# Shaping an antibody to a PRC-barrel surface

How can an antibody cover exposed hydrophobic side chains while also satisfying the acidic groups and bare backbone around them? That is the problem posed by this site on a PRC-barrel domain-containing protein from a Euryarchaeota archaeon, where tryptophan, prolines and leucines lie among aspartate-rich loops.

Target sequence: MPPITFSKDLLGRNVLDAASDVLGTLENIELDISTGHILSLCVKAAPDIDVEALPWPTGASGVVLVPLEAVEKVTSAIHLNV

Starting antibody Fv: VH: QVQLVQSGAEVKKPGSSVKVSCKASGGTFSNYVISWVRQAPGQGLEWMGWILPSKGVTNYAQKFQGRVIITADESSNTAYMELNSLKSEDTAVYYCAKPGPSGSRSLLTLLGHPLAIWGQGTMVTVSS VL: DIVLTQTPLSLPVSLGDQASISCRSSQSSLYYNPSKRFHWYLQKPGQSPKLLIYKASNRASGVPDRFSGSGSGTDFTLKISRVEAEDLGVYFCSQLNFLFQSTFGAGTKLELK

Antibody residues are marked HC (heavy chain) or LC (light chain) and numbered sequentially along each chain; unmarked residues belong to the target. All structures and outcomes here come from computation, and none has been checked by experiment. Each round makes two replacements in the template, the best design so far, so its outcome belongs to the pair.

## The Ala19 loop and the Asp50 to Pro57 stretch

Round 1. Do HC Lys55→Leu and LC Tyr31→Leu strengthen binding?

Prediction: No, modelled binding gets weaker, and the starting design remains the template. In CDR-H2, lysine hydrogen-bonds to the Ala19 backbone, whereas leucine can only rest against that residue. In CDR-L1, the tyrosine lies against Pro57, but leucine finds no lasting partner. Either loss could matter.

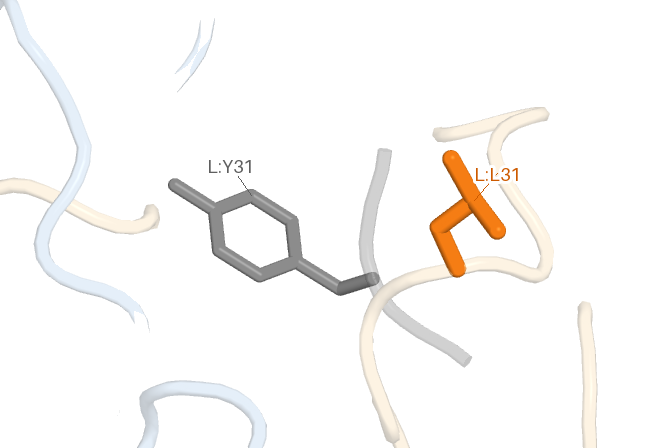
LC Tyr31→Leu, with the old binder overlaid on the new pose, the old side chain gray and the new orange; target residues, blue elsewhere, are too distant to draw. Each close-up shows one of several predicted models, with close polar atoms joined by dashes; the text counts only contacts that most of the models share.

Round 2. Is the variant with HC Thr109→Asn and LC Arg37→Gln a stronger or weaker binder than the template?

Prediction: Stronger in the model, and it becomes the template. In CDR-H3, threonine touches Ala53, while asparagine settles against Asp50 and hydrogen-bonds to its backbone. In CDR-L1, glutamine keeps arginine's contact with Pro55 but moves the backbone hydrogen bond from Pro55 to Ala53. Neutral amides plausibly suit this loop's exposed peptide groups.

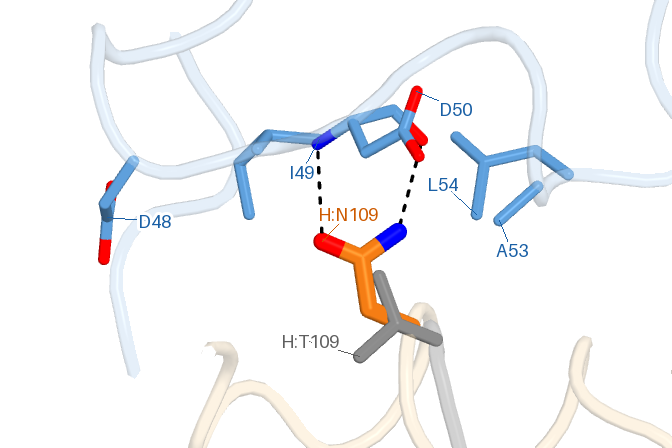
HC Thr109→Asn with target Asp48, Ile49, Asp50, Ala53 and Leu54.

Round 3. Do HC Val57→Met and LC Leu96→Val cost anything in binding?

Prediction: Yes, much of the computed binding is lost, and both are dropped. The CDR-H2 valine covers Ala18 and Ala19, but methionine meets only Ala18. Nearby, HC Lys55 now merely touches Ala19, losing its hydrogen bond there and its salt bridge to Asp21, so the longer side chain may unsettle this corner. LC position 96, in CDR-L3, grazes Pro55 either way.

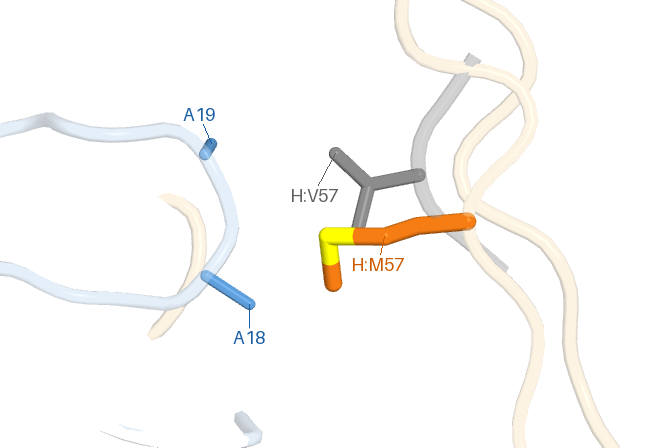
HC Val57→Met with target Ala18 and Ala19.

Round 4. Do HC Lys55→Arg and LC Phe100→His tighten binding?

Prediction: No, binding is expected to be far weaker, so the template stands. Arginine preserves lysine's bonds to Ala19 and Asp21 and adds packing against Ala19. The CDR-L3 phenylalanine spans Leu54, Pro55, Trp56 and Val82, while the smaller, more polar histidine lets go of Leu54 and Val82. Poorer hydrophobic coverage seems the likelier cause.

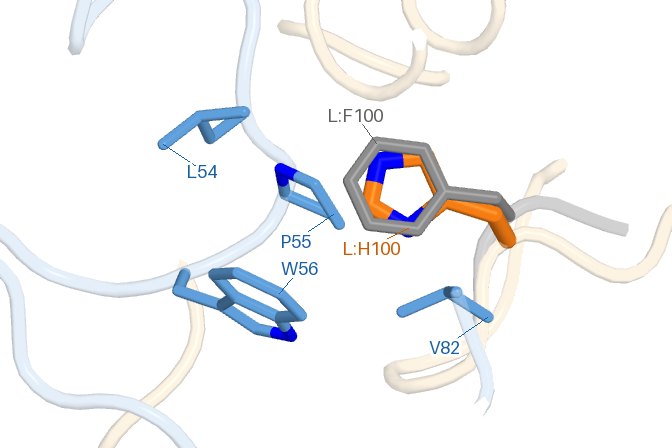
LC Phe100→His with target Leu54, Pro55, Trp56 and Val82.

Round 5. Do LC Leu30→Phe and LC Leu96→Val make a stronger or weaker binder?

Prediction: Weaker, as modelled, and neither is kept. The CDR-L1 leucine brushes Pro57, whereas phenylalanine makes no stable contact; LC position 96 still skims Pro55. These faint contacts explain little. LC Val96 also appears in round 3, which makes it a suspect without isolating it.

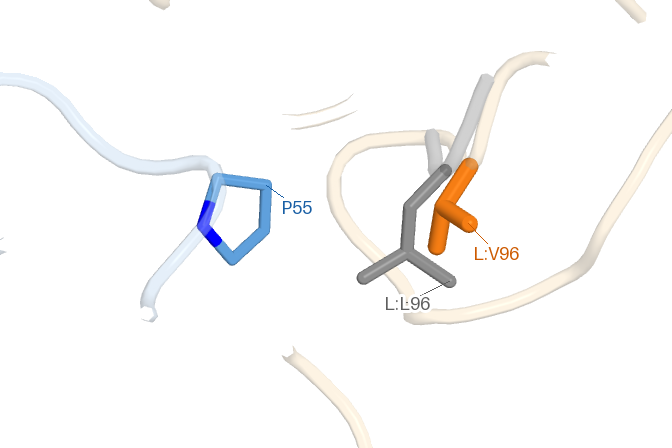
LC Leu96→Val with target Pro55.

## CDR-H3 and its neighbours

Round 6. Is there a binding cost to HC Asn109→Met and HC Gly112→Lys?

Prediction: Yes, computed binding falls, and the template is unchanged. Methionine lies against Asp50 and Leu54 but cannot supply asparagine's hydrogen bond to the Asp50 backbone. Lysine presses on Ala53, which glycine hardly reaches. Although CDR-L1 gains proline contacts, HC Leu108 leaves Asp17. The added packing apparently fails to repay these losses.

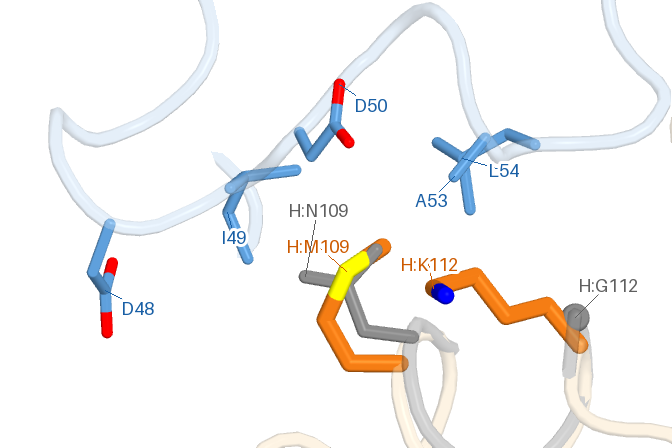
HC Asn109→Met and HC Gly112→Lys near target Asp50, Ala53 and Leu54.

Round 7. Do HC Leu108→Trp and LC Tyr32→His strengthen binding?

Prediction: No, modelled binding weakens, and the pair is set aside. Tryptophan retains leucine's contacts with Asp17, Leu23, Trp56 and Val82, adds Ile49, Leu54 and Leu80, and hydrogen-bonds to the Val82 backbone. Yet HC Leu107 and HC Asn109 lose packing against Ala19 and Asp50 respectively, perhaps through crowding. Histidine touches Trp56 and Pro57, giving up tyrosine's contacts with Thr58 and Gly59, including a hydrogen bond to the Thr58 backbone.

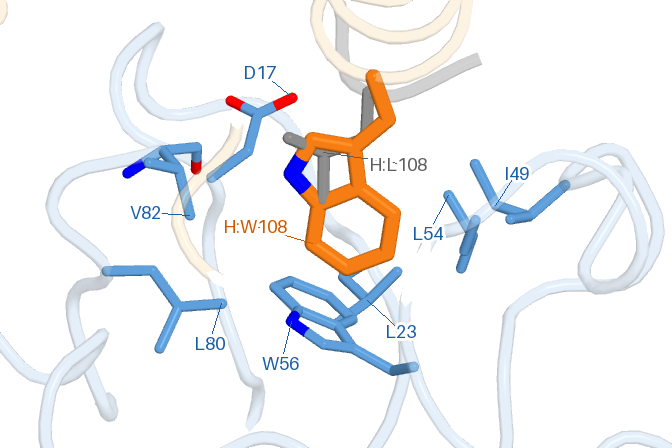
HC Leu108→Trp among target Asp17, Leu23, Ile49, Leu54, Trp56, Leu80 and Val82.

Round 8. Is the variant with HC His113→Lys and LC Gln37→His stronger or weaker?

Prediction: Neither; its expected binding is on par with the template, which stays. At LC position 37, histidine keeps glutamine's interactions, adds a hydrogen bond to the Leu54 backbone and nestles against Ala53 and Leu54. However, HC position 113 loses its faint touch on Ala53, and LC Tyr32 leaves Pro57. Gains and losses may cancel.

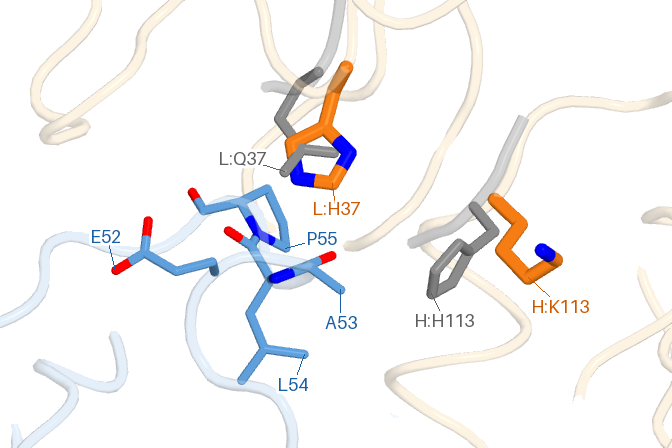
LC Gln37→His and HC His113→Lys with target Glu52 through Pro55.

## The rim of the interface

Round 9. Do HC Gly56→Ser and LC Phe38→Leu cost any binding?

Prediction: No, the design gains computed binding and becomes the template. Neither position, in CDR-H2 and CDR-L1 respectively, holds a steady contact before or after. Elsewhere, LC Tyr31 picks up Pro57 and LC Tyr32 picks up Pro55. An indirect effect on loop shape is possible, but the contacts do not establish it.

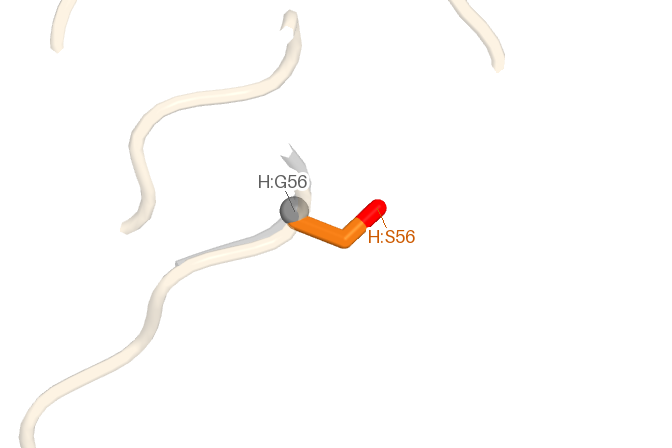
HC Gly56→Ser, with no target residue near enough to draw.

Round 10. Do HC Asn31→Arg and HC Ser104→Lys improve binding?

Prediction: No, modelled binding stays about the same, and neither is adopted. Both original residues lack stable target contacts. The CDR-H1 arginine forms a salt bridge with Asp21, and the CDR-H3 lysine hydrogen-bonds to the Asp48 backbone. Such bonds may only just repay the cost of shedding water and ordering long side chains.

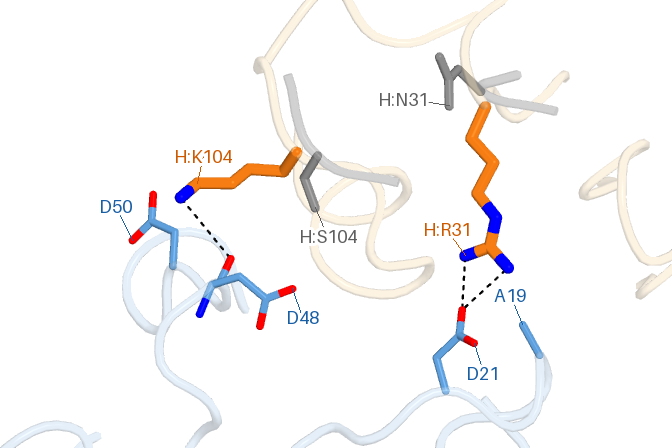
HC Asn31→Arg and HC Ser104→Lys with target Ala19, Asp21, Asp48 and Asp50.

Round 11. Do HC Val57→Ile and LC Gln101→Glu give a stronger or weaker binder?

Prediction: Weaker in the model, so the template holds. Isoleucine covers Ala18 and Ala19 as valine does, and LC position 101, in CDR-L3, has no regular target partner in either form. The contacts offer no explanation, though extra negative charge could be unwelcome near this acidic target.

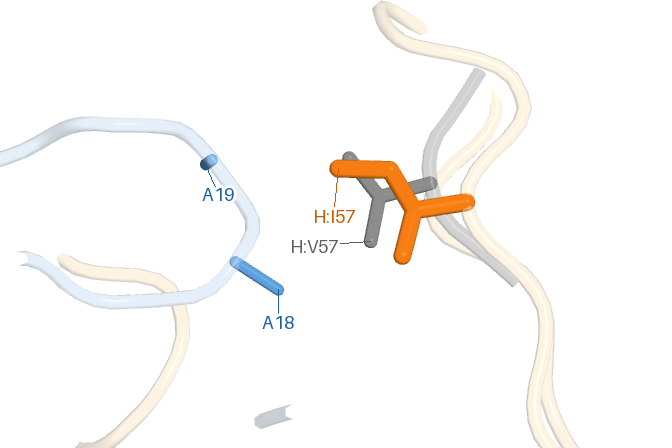
HC Val57→Ile with target Ala18 and Ala19.

## CDR-H2 and the light-chain loops around Trp56

Round 12. Is any binding sacrificed with HC Lys55→Ile and LC Phe100→Ile?

Prediction: Yes, the expected loss is large, and both are discarded. The variant cannot be placed reliably on the target, so its contacts are unknown. Isoleucine cannot reproduce lysine's polar bonds to Ala19 and Asp21, and it lacks phenylalanine's broad face for the Trp56 patch. Two anchors may be failing together.

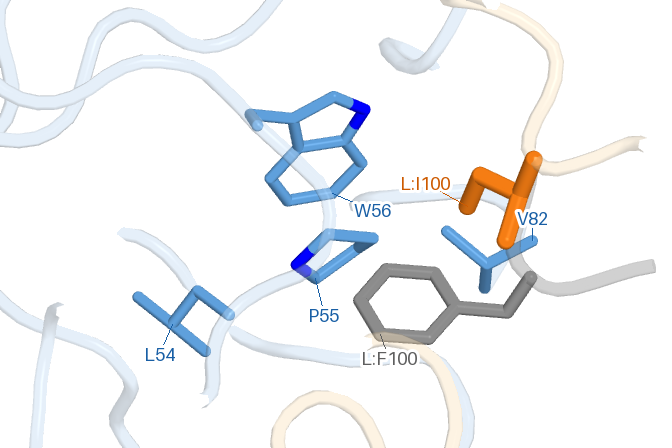
LC Phe100→Ile with target Leu54, Pro55, Trp56 and Val82.

Round 13. Do HC Asn59→Ile and LC Lys36→Tyr strengthen binding?

Prediction: No, computed binding is much weaker, and the template remains. The CDR-H2 asparagine grazes Asn81 and Val82, isoleucine only Asn81. In CDR-L1, lysine lies against Glu52, whereas tyrosine sits on Leu54 and Pro55. LC Asn33 gains a backbone hydrogen bond to Pro55, but LC Tyr31 and LC Gln37 lose their proline packing, suggesting an unfavorable rearrangement.

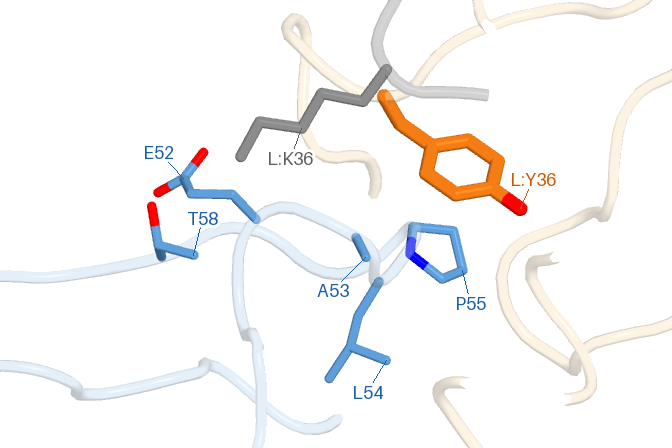
LC Lys36→Tyr with target Glu52 through Pro55, and Thr58.

Round 14. Is the variant with LC Phe98→His and LC Leu99→Phe stronger or weaker?

Prediction: Weaker, as modelled, and it is not retained. In CDR-L3, histidine keeps the main-chain hydrogen bond to Trp56 but loses phenylalanine's packing against Trp56 and Pro67. Next door, leucine touches Glu69 and Ala70, its replacement only Glu69. A polar ring probably suits the Trp56 surface less well.

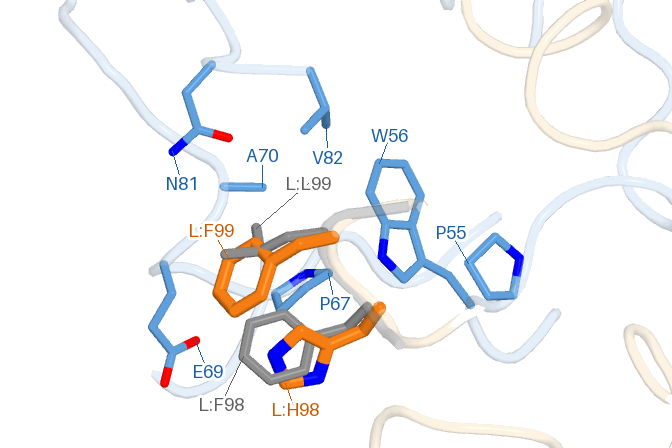
LC Phe98→His and LC Leu99→Phe near target Trp56, Pro67, Glu69 and Ala70.

Round 15. Do HC Val57→Ile and LC Leu99→Arg cost anything in binding?

Prediction: No, expected binding improves, and both join the template. Isoleucine again covers Ala18 and Ala19, while arginine leaves Glu69 and Ala70 and only brushes Val82. HC Ser104 gains a hydrogen bond to Asp48 and HC Ser106 meets Asp21, although HC Lys55 loses its salt bridge and HC Leu107 leaves Asp17 and Ala18. Round 11 puts the same isoleucine in the same template, so the difference lies with the LC replacements, possibly their opposite charges.

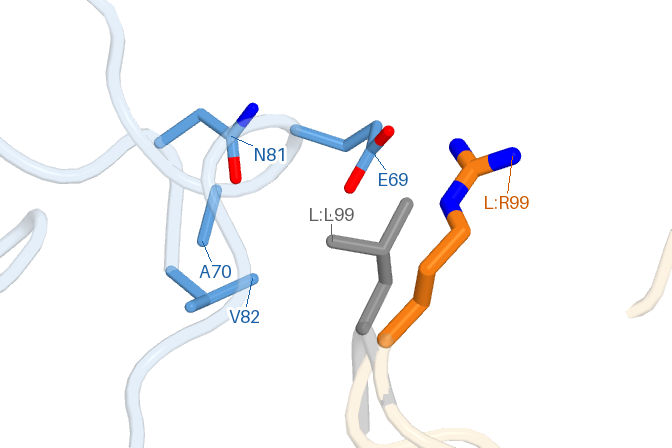
LC Leu99→Arg with target Glu69, Ala70, Asn81 and Val82.

## The interface as a whole

The round 15 design is the best overall, with a confidently modelled interface and far better predicted binding than the start. It carries HC Gly56→Ser, HC Val57→Ile, HC Thr109→Asn, LC Arg37→Gln, LC Phe38→Leu and LC Leu99→Arg.

Final sequence: VH: QVQLVQSGAEVKKPGSSVKVSCKASGGTFSNYVISWVRQAPGQGLEWMGWILPSKSITNYAQKFQGRVIITADESSNTAYMELNSLKSEDTAVYYCAKPGPSGSRSLLNLLGHPLAIWGQGTMVTVSS VL: DIVLTQTPLSLPVSLGDQASISCRSSQSSLYYNPSKQLHWYLQKPGQSPKLLIYKASNRASGVPDRFSGSGSGTDFTLKISRVEAEDLGVYFCSQLNFRFQSTFGAGTKLELK

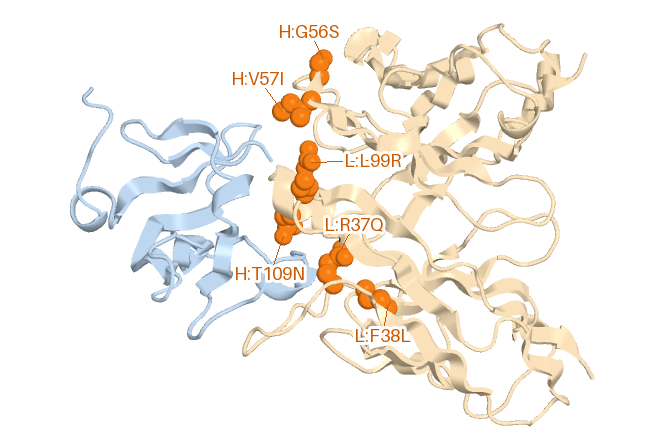
The final complex, with the target pale blue, the binder pale orange and side chains that differ from the start as orange spheres.

What does this target want from a binder?

With the caution that every replacement is judged in a pair, the predictions favor a hydrophobic centre around Trp56: nonpolar rings at LC Phe98 and LC Phe100, and a medium-sized aliphatic side chain at HC Leu108. Beside it, they favor LC Tyr31 against Pro57 and a branched residue at HC position 57 over Ala18 and Ala19. The loops appear to suit polar partners, with HC Lys55 and HC Asn109 bonding to the backbone at Ala19 and Asp50, and LC Gln37 lying along Ala53 to Pro55.

The predictions argue against swapping the central phenylalanines for histidine or isoleucine, trading backbone hydrogen bonds for hydrophobic bulk and, more tentatively, shortening LC Leu96 or adding negative charge. Extra contacts alone do not assure a predicted gain, so each replacement is best judged along with what its neighbours lose.